The target is the pyrroline-5-carboxylate reductase catalytic N-terminal domain-containing protein from Sinobaca.

Target sequence: MLIIGFGKLAKMMVNAHPDKPLPVYNRTKQHVDENINAYYIPPVSFPEYTNVIIALPEEAALSFLEENIHTFPEHAAIYITSTSIRTEDIQTLYPGYTIVPAKFAGHALQADLEKNGGTFVVPESFPTEKTYFEKWLQGSFNVIHGEEIEVLEANQTAVEETVDLILKLEKKLTAKNIPEPVRTAVLQQIPAGVIHAHIRGEHGGFVKKIWKQKEEQNEEQNEN

Starting minibinder sequence: MPMSRATARSALAVFERYKDHASPMFRFILRIARRLLDRGDEDDDERLDAALELARRILEEDNQ

Backbone model:
């Protein structure tokens, strides 16, 4: 597998991979050379790769494909990670290639910091490519079946609701005249800590009390 | 059945009036379609037709 790009998603993958260093092309060679988990692949070597993962944001991914897709072998599998790209549209324009959605359900920078893997989503219509991608990852990330639109909507909704939370929390703490150093400390740890405890089923007593209050409010609303 | 090149040229000119549309995918599709049309290879007629249909769909989706 050749990785195209060296942003947050590419770094997440190379840092977690058991068989690092991995082959990477990036427009700026020096950025790859400075990372011990990657080695640079020049465009002259692209014909050697039958599986290529595009770890670029939408406009850069489209420009790369326009300039370079024909340098890969006929029927190469091209894995698209940008949630903004509808891969069927790319497949229509390049029928000689297999265009595979490989969308990350999560936040690449945070997943890299946590060192606890994450989840890629590949549609059921790509069973061969899903299997290849799973084997290539060697357990560093989970790969599940699902549609690319599910990842787009889930990531988008999570980001939008998180921004709303940040804005509401900062406004409320400011209105209580809480000093900025205390507001920053709380914001850094409380939202993430409560979410992680919820996912693990490990809420403390204060959070359990708030859950009970919210359940009572919901029961009263549903009974009315 | 692919449209004639004259019809494709006219359709592309209409879509190009919307190239200030913010979508990177729309602009990308128009560049591909223009290149296929200008090259004039009959083997590309199906790809040109498909590109113009994608442009039409995206433009309609953006106007809904």
């Amino acid at each position: 597998m050749l990785i195209i790009g060296f942003g947050k998603l590419a770094k997440m993958m190379v840092n977690a991979h058991p068989d690092k260093p991995l082959p990477v092309y990036n427009r700026t060679k020096q950025h790859v050379d400075e990372n011990i988990n990657a080695y640079y692949i020049p465009p002259v070597s692209f014909p050697e790769y039958t599986n290529v993962i595009i770890a670029l944001p939408e406009e850069a991914a489209l420009s790369f494909l326009e300039e370079n897709i024909h340098t890969f072998p006929e029927h190469a599998a091209i894995y698209i990670t940008s949630t903004s790209i509808r891969t069927e549209d790319i497949q229509t324009l390049y029928p000689g290639y297999t265009i595979v959605p490989a969308k990350f359900a999560g936040h690449a920078l945070q997943a890299d910091l946590e060192k606890n893997g994450g989840t890629f989503v590949v549609p059921e219509s790509f069973p061969t490519e899903k299997t290849y991608f799973e084997k290539w990852l060697q357990g560093s990330f989970n790969v599940i079946h699902g549609e690319e639109i599910e990842v787009l909507e889930a990531n988008q909704t999570a980001v939008e609701e998180t921004v709303d939370l940040i804005l509401k929390l900062e406004k409320k703490l400011t209105a209580k005249n809480i000093p900025e150093p205390v507001r920053t400390a709380v914001l850094q740890q409380i939202p993430a800590g409560v979410i992680h405890a919820h996912i693990r089923g490990e809420h403390g007593g204060f959070v359990k009390k708030i859950w009970k209050q919210k359940e009572e409010q919901n029961e009263e609303q549903n009974e009315n | 059945m692919p449209m004639s090149r004259a019809t494709a040229r006219s359709a592309l000119a209409v879509f190009e009036r919307y190239k200030d549309h913010a979508s990177p995918m729309f602009r990308f599709i128009l560049r591909i379609a223009r290149r296929l049309l200008d090259r004039g290879d009959e083997d590309d007629d199906e790809r040109l037709d498909a590109a113009l249909e994608l442009a039409r769909r995206i433009l309609e989706e953006d106007n809904q």

All structures and binding changes described here are computed predictions, not laboratory measurements.

Step 1 makes F28Y+R57G in the starting design, the initial baseline. Binder Phe28 packs against target Leu62, Glu66, Leu93 and Tyr94, while binder Arg57 forms a salt bridge with target Asp89, near the like-charged Arg86. For this variant, we'd expect binding to be far weaker than the baseline's. No reliable bound arrangement emerges. Burying a hydroxyl and losing a salt bridge could both be costly.

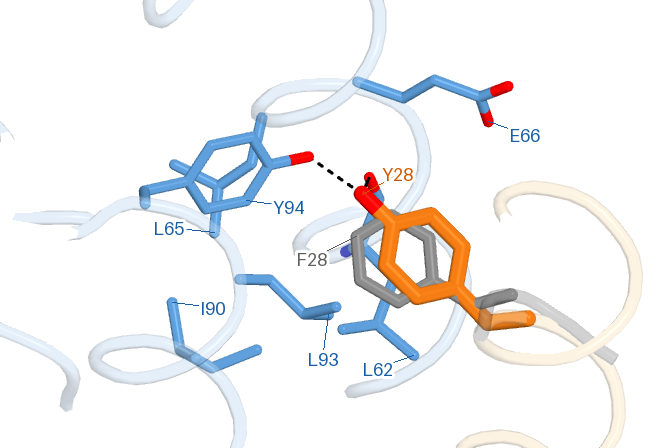
F28Y near target Leu62, Glu66, Leu93 and Tyr94, with the old side chain gray, the new one orange and target residues blue. In every panel, a dashed line is a polar contact in that particular model; only those that persist from model to model count as bonds in the text.

Step 2 tries F28K alone, replacing the same ring. After K is substituted, the predicted affinity is much lower, and the binder cannot be placed with confidence. Although lysine could in principle pair with target Glu66, its charge probably suits the neighbouring leucines poorly.

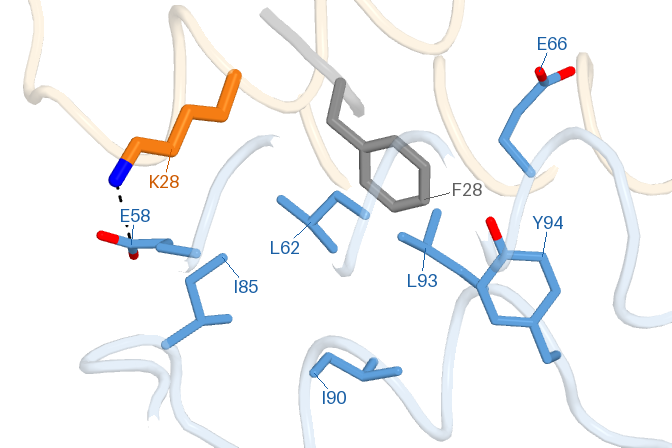
F28K with target Leu62, Glu66, Leu93 and Tyr94.

Step 3 combines P24Y+L54Y. Binder Pro24 rests on target Glu58, and binder Leu54 on target Asp89, Thr92 and Leu93. With both tyrosines in place, modelled binding falls sharply. The docking is uncertain, and either ring might be too bulky for its site.

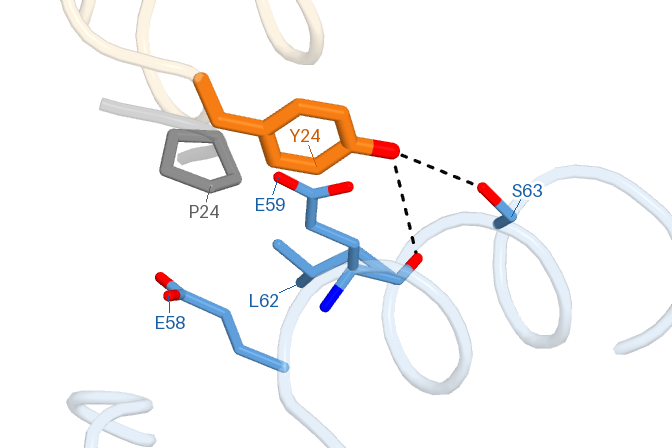
P24Y with target Glu58, Glu59 and Leu62.

Step 4 tests F28Y+R47N. Besides altering binder Phe28, it replaces Arg47, which hydrogen-bonds to the target's Leu93 backbone and lies against its Pro95. We'd expect this variant to bind far more weakly than the baseline. No dependable complex is obtained. Asparagine may be too short to reach the backbone, and Tyr28 is again suspect, though it has not been tested alone.

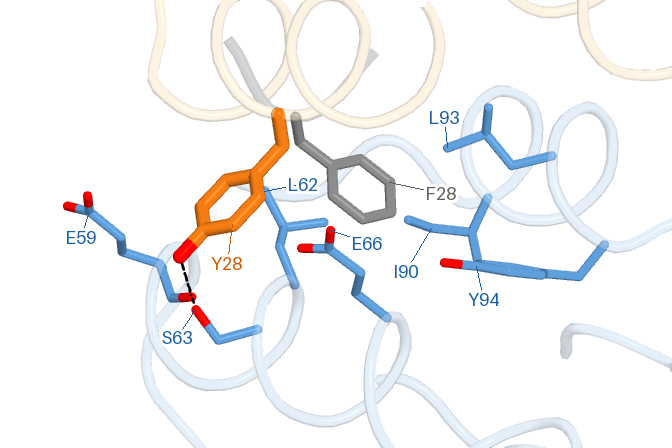
F28Y with target Leu62, Glu66, Leu93 and Tyr94.

Step 5 introduces P2V+R47Q+L54I+A55G. Binder Arg47 and Leu54 both meet the target around Leu93, whereas Pro2 and Ala55 make no lasting contact. After these mutations, the computed affinity is higher, and the variant becomes the baseline. Gln47 keeps the backbone hydrogen bond but leaves target Pro95, Ile54 keeps leucine's partners, and binder Ile29 now reaches target Leu93. A better fit around that leucine is plausible, but no single mutation can be credited.

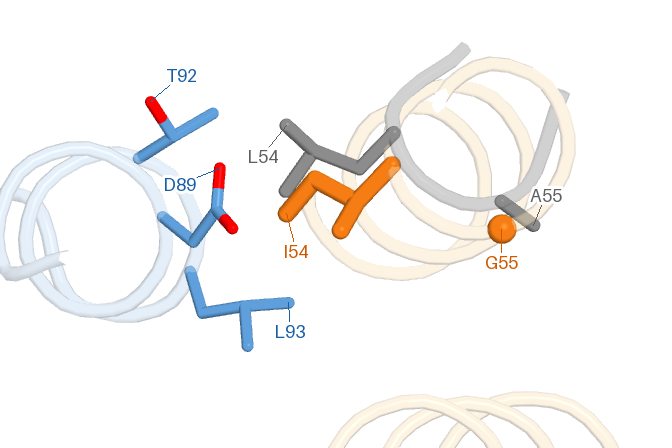
L54I and A55G with target Asp89, Thr92 and Leu93.

Step 6 makes I54Y, replacing the binder isoleucine that sits on target Asp89, Thr92 and Leu93. With tyrosine in place, predicted binding drops steeply, and no convincing binding mode remains. The site appears unable to accommodate a large ring, which could also account for step 3.

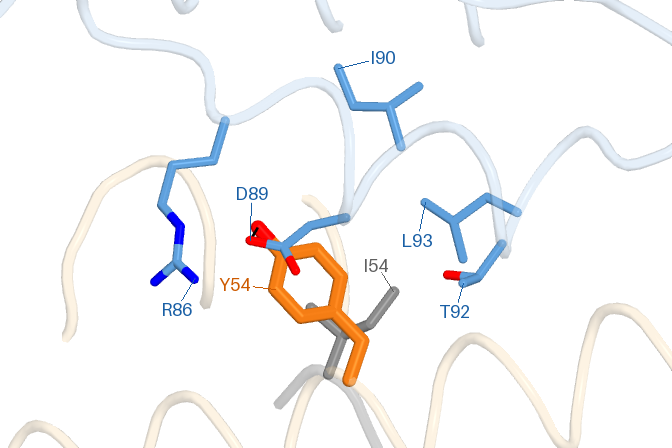
I54Y with target Asp89, Thr92 and Leu93.

Step 7 pairs A50Y+I54A, enlarging binder Ala50, which touches target Thr92, and shrinking Ile54 one helical turn away. For this pair, we'd expect much weaker binding than the baseline's. Tyr50 hydrogen-bonds to target Asp89 and lies against it and Thr92, but Ala54 only grazes Asp89. The new polar contact probably cannot make up for the hydrophobic packing lost at target Leu93.

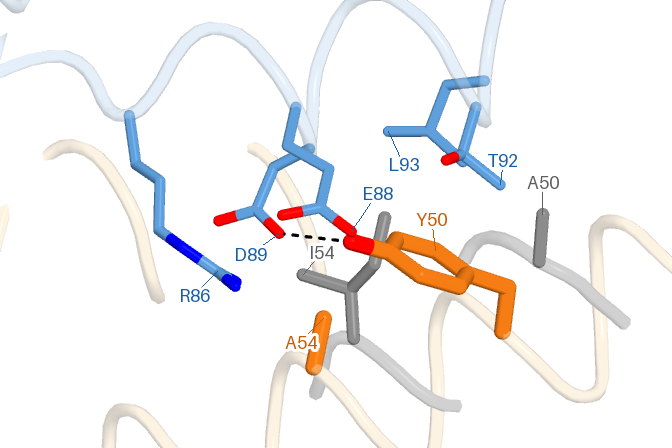
A50Y and I54A with target Asp89, Thr92 and Leu93.

Step 8 makes I29A, trimming a binder side chain that contacts target Leu93. After I29A, the modelled affinity is higher, and the mutation joins the baseline. Ala29 has no persistent target contact, and binder Arg35 stops packing on target Glu66, but binder Ile32, Gln47 and Ala50 all gain packing against Leu93. Removing bulk seems to let that leucine settle between the binder's second and third helices.

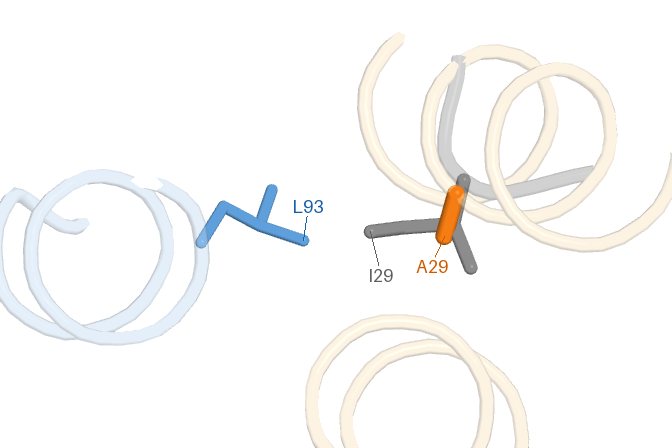
I29A with target Leu93.

Step 9 applies R31H+A50S+I54T+R57H. Binder Arg31 and Arg57 form salt bridges with target Glu66 and Asp89, respectively, while binder Ala50 and Ile54 flank target Leu93. With these mutations in place, computed binding falls a long way, leaving no trustworthy complex. Histidine is shorter than arginine and mostly neutral, and the two hydroxyls make a hydrophobic patch more polar, so any of the four could contribute.

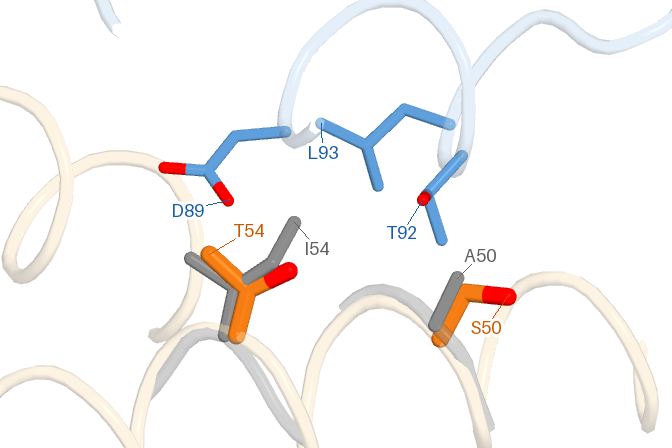
I54T and A50S with target Asp89, Thr92 and Leu93.

Step 10 tests P24Y+F28K. Binder Pro24 now touches target Glu58 and Glu59, and Phe28 retains its original partners. We'd expect binding far below the baseline's. The binder's placement is again unresolved. Lys28 was enough to cause this in step 2, so little is learned about Tyr24.

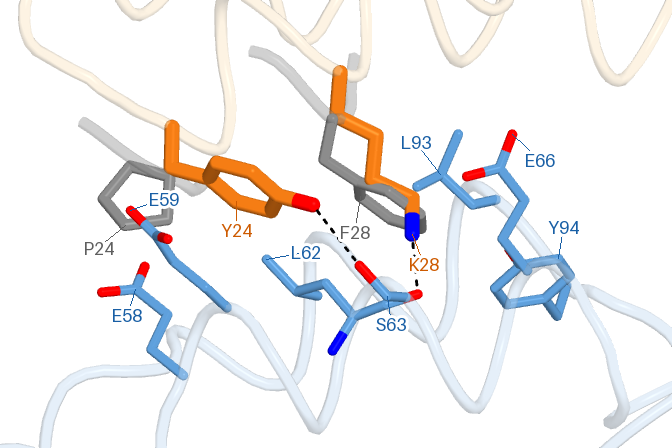
F28K and P24Y with target Glu58, Glu59, Leu62, Glu66, Leu93 and Tyr94.

Step 11 tries F28E, putting an acid where the binder's ring spans target Leu62, Glu66, Leu93 and Tyr94. After F28E, the predicted affinity is far lower. Glu28 still touches Leu62 and Glu66 but loses Leu93 and Tyr94, and its charge sits close to that of Glu66. Repulsion likely adds to the cost, though the lysine result suggests that either charge is unwelcome.

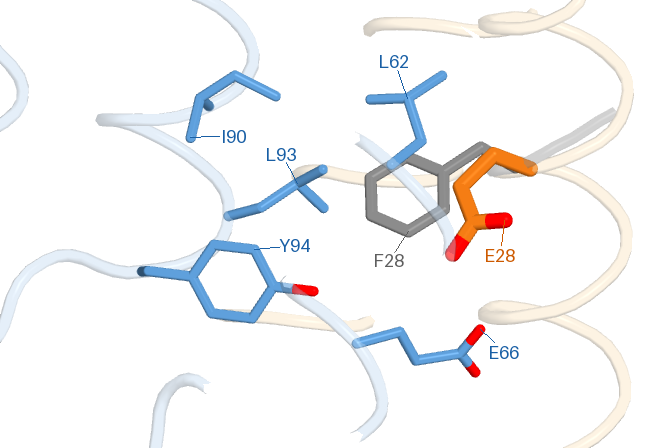
F28E with target Leu62, Glu66, Leu93 and Tyr94.

Step 12 combines I32Y+I54L. Both binder isoleucines contact target Leu93, and Ile54 also meets Asp89. With this pair in place, modelled binding falls markedly. Tyr32 hydrogen-bonds to the target's Leu93 backbone and packs against Leu93 and Tyr94, but binder Gln47 loses its own bond to that backbone and shifts toward target Pro95. Binder Gln47, Ala50 and Leu54 all lose touch with Leu93. The ring may push the third helix aside, although the return to leucine could share responsibility.

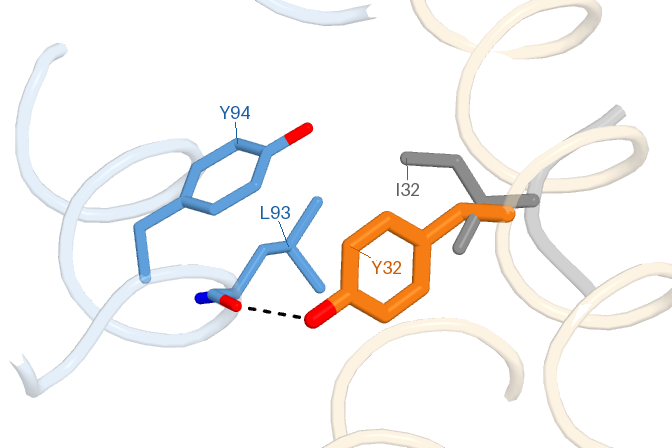
I32Y with target Leu93 and Tyr94.

Step 13 makes F28M+D43A. Binder Phe28 still spans its patch from target Leu62 to Tyr94, and binder Asp43 has no stable contact. For this variant, we'd expect binding to be stronger than the baseline's, and both mutations are carried forward. Met28 packs against target Leu62, Glu66 and Tyr94, giving up Leu93, while Ala43 stays clear of the target. Flexible, nonpolar methionine may fit better than a rigid ring, but removing an acid from the binder could also help against this acidic surface.

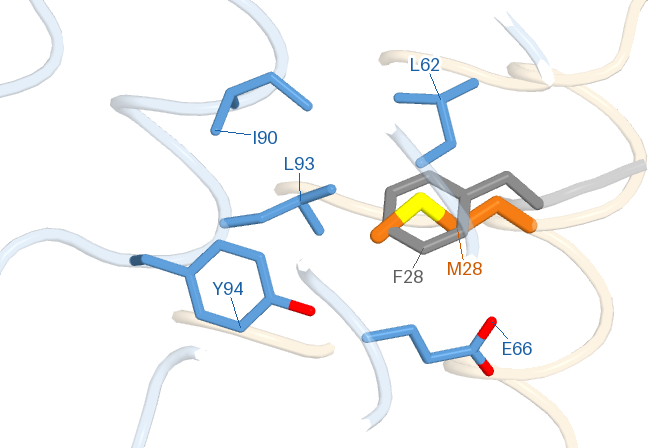
F28M with target Leu62, Glu66, Leu93 and Tyr94.

Step 14 tests P24V, replacing the binder proline that rests on target Glu58 and Glu59. After P24V, the computed affinity is lower. Val24 keeps both partners and adds target Leu62, so the contacts do not explain the decline. Proline may help set the local shape of the helix.

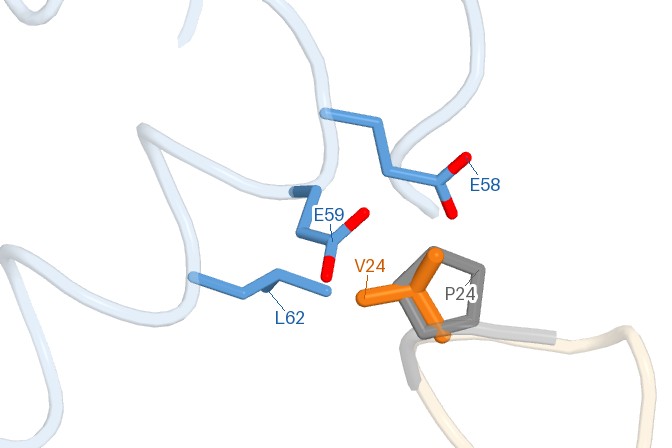
P24V with target Glu58, Glu59 and Leu62.

Step 15 introduces S10R+R56A, at two binder positions without sustained target contact. With both in place, predicted binding stays about level, and the baseline is unchanged. Neither new residue engages the target, which fits the neutral result.

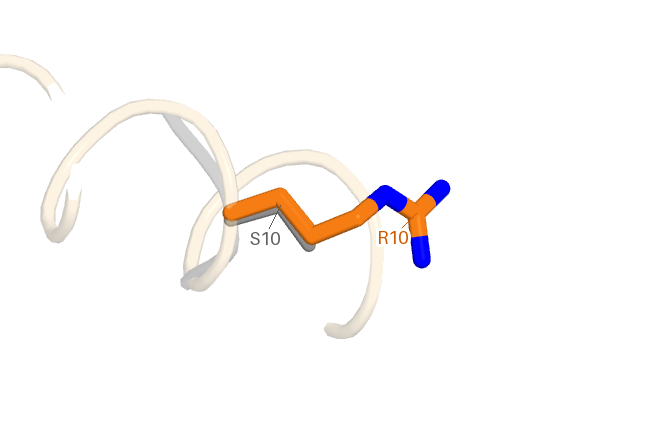
S10R, with no target residue near enough to be drawn.

The best design is that of step 13, which carries P2V+F28M+I29A+D43A+R47Q+L54I+A55G. It has a confidently modelled interface and is predicted to bind far better than the starting design.

Final sequence: MVMSRATARSALAVFERYKDHASPMFRMALRIARRLLDRGDEADDEQLDAALEIGRRILEEDNQ

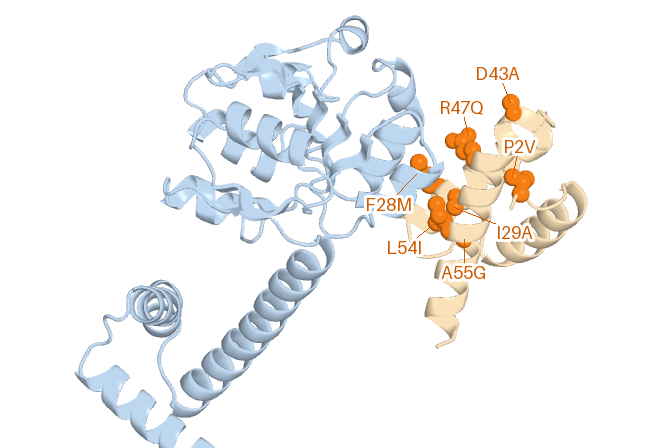
The whole final complex, with the target pale blue, the binder pale orange and side chains that differ from the start as orange spheres.

Overall, the predictions favor a binder that covers the target's hydrophobic patch with nonpolar side chains of modest size. Binder Met25 lies on target Leu62, Asp89 and Ile90, and Met28 on Leu62, Glu66 and Tyr94. Target Leu93 is enclosed by binder Ile32, Ala50, Ile54 and Gln47, which also hydrogen-bonds to its backbone, and a small residue at binder position 29 appears to leave it room. Proline is preferred to valine at binder position 24.

Around this patch, the favored design pairs arginines with the target's acids: Arg27 with Glu59, Arg31 and Arg35 with Glu66, and Arg57 with Asp89, although none is tested individually. The predictions argue most clearly against a charge at binder position 28 and tyrosine at 54. Tyrosine at 24, 28, 32 or 50, and alanine or threonine at 54, also fare poorly, but are seen only alongside other mutations. New hydrogen bonds are not favored when packing around target Leu93 is lost with them.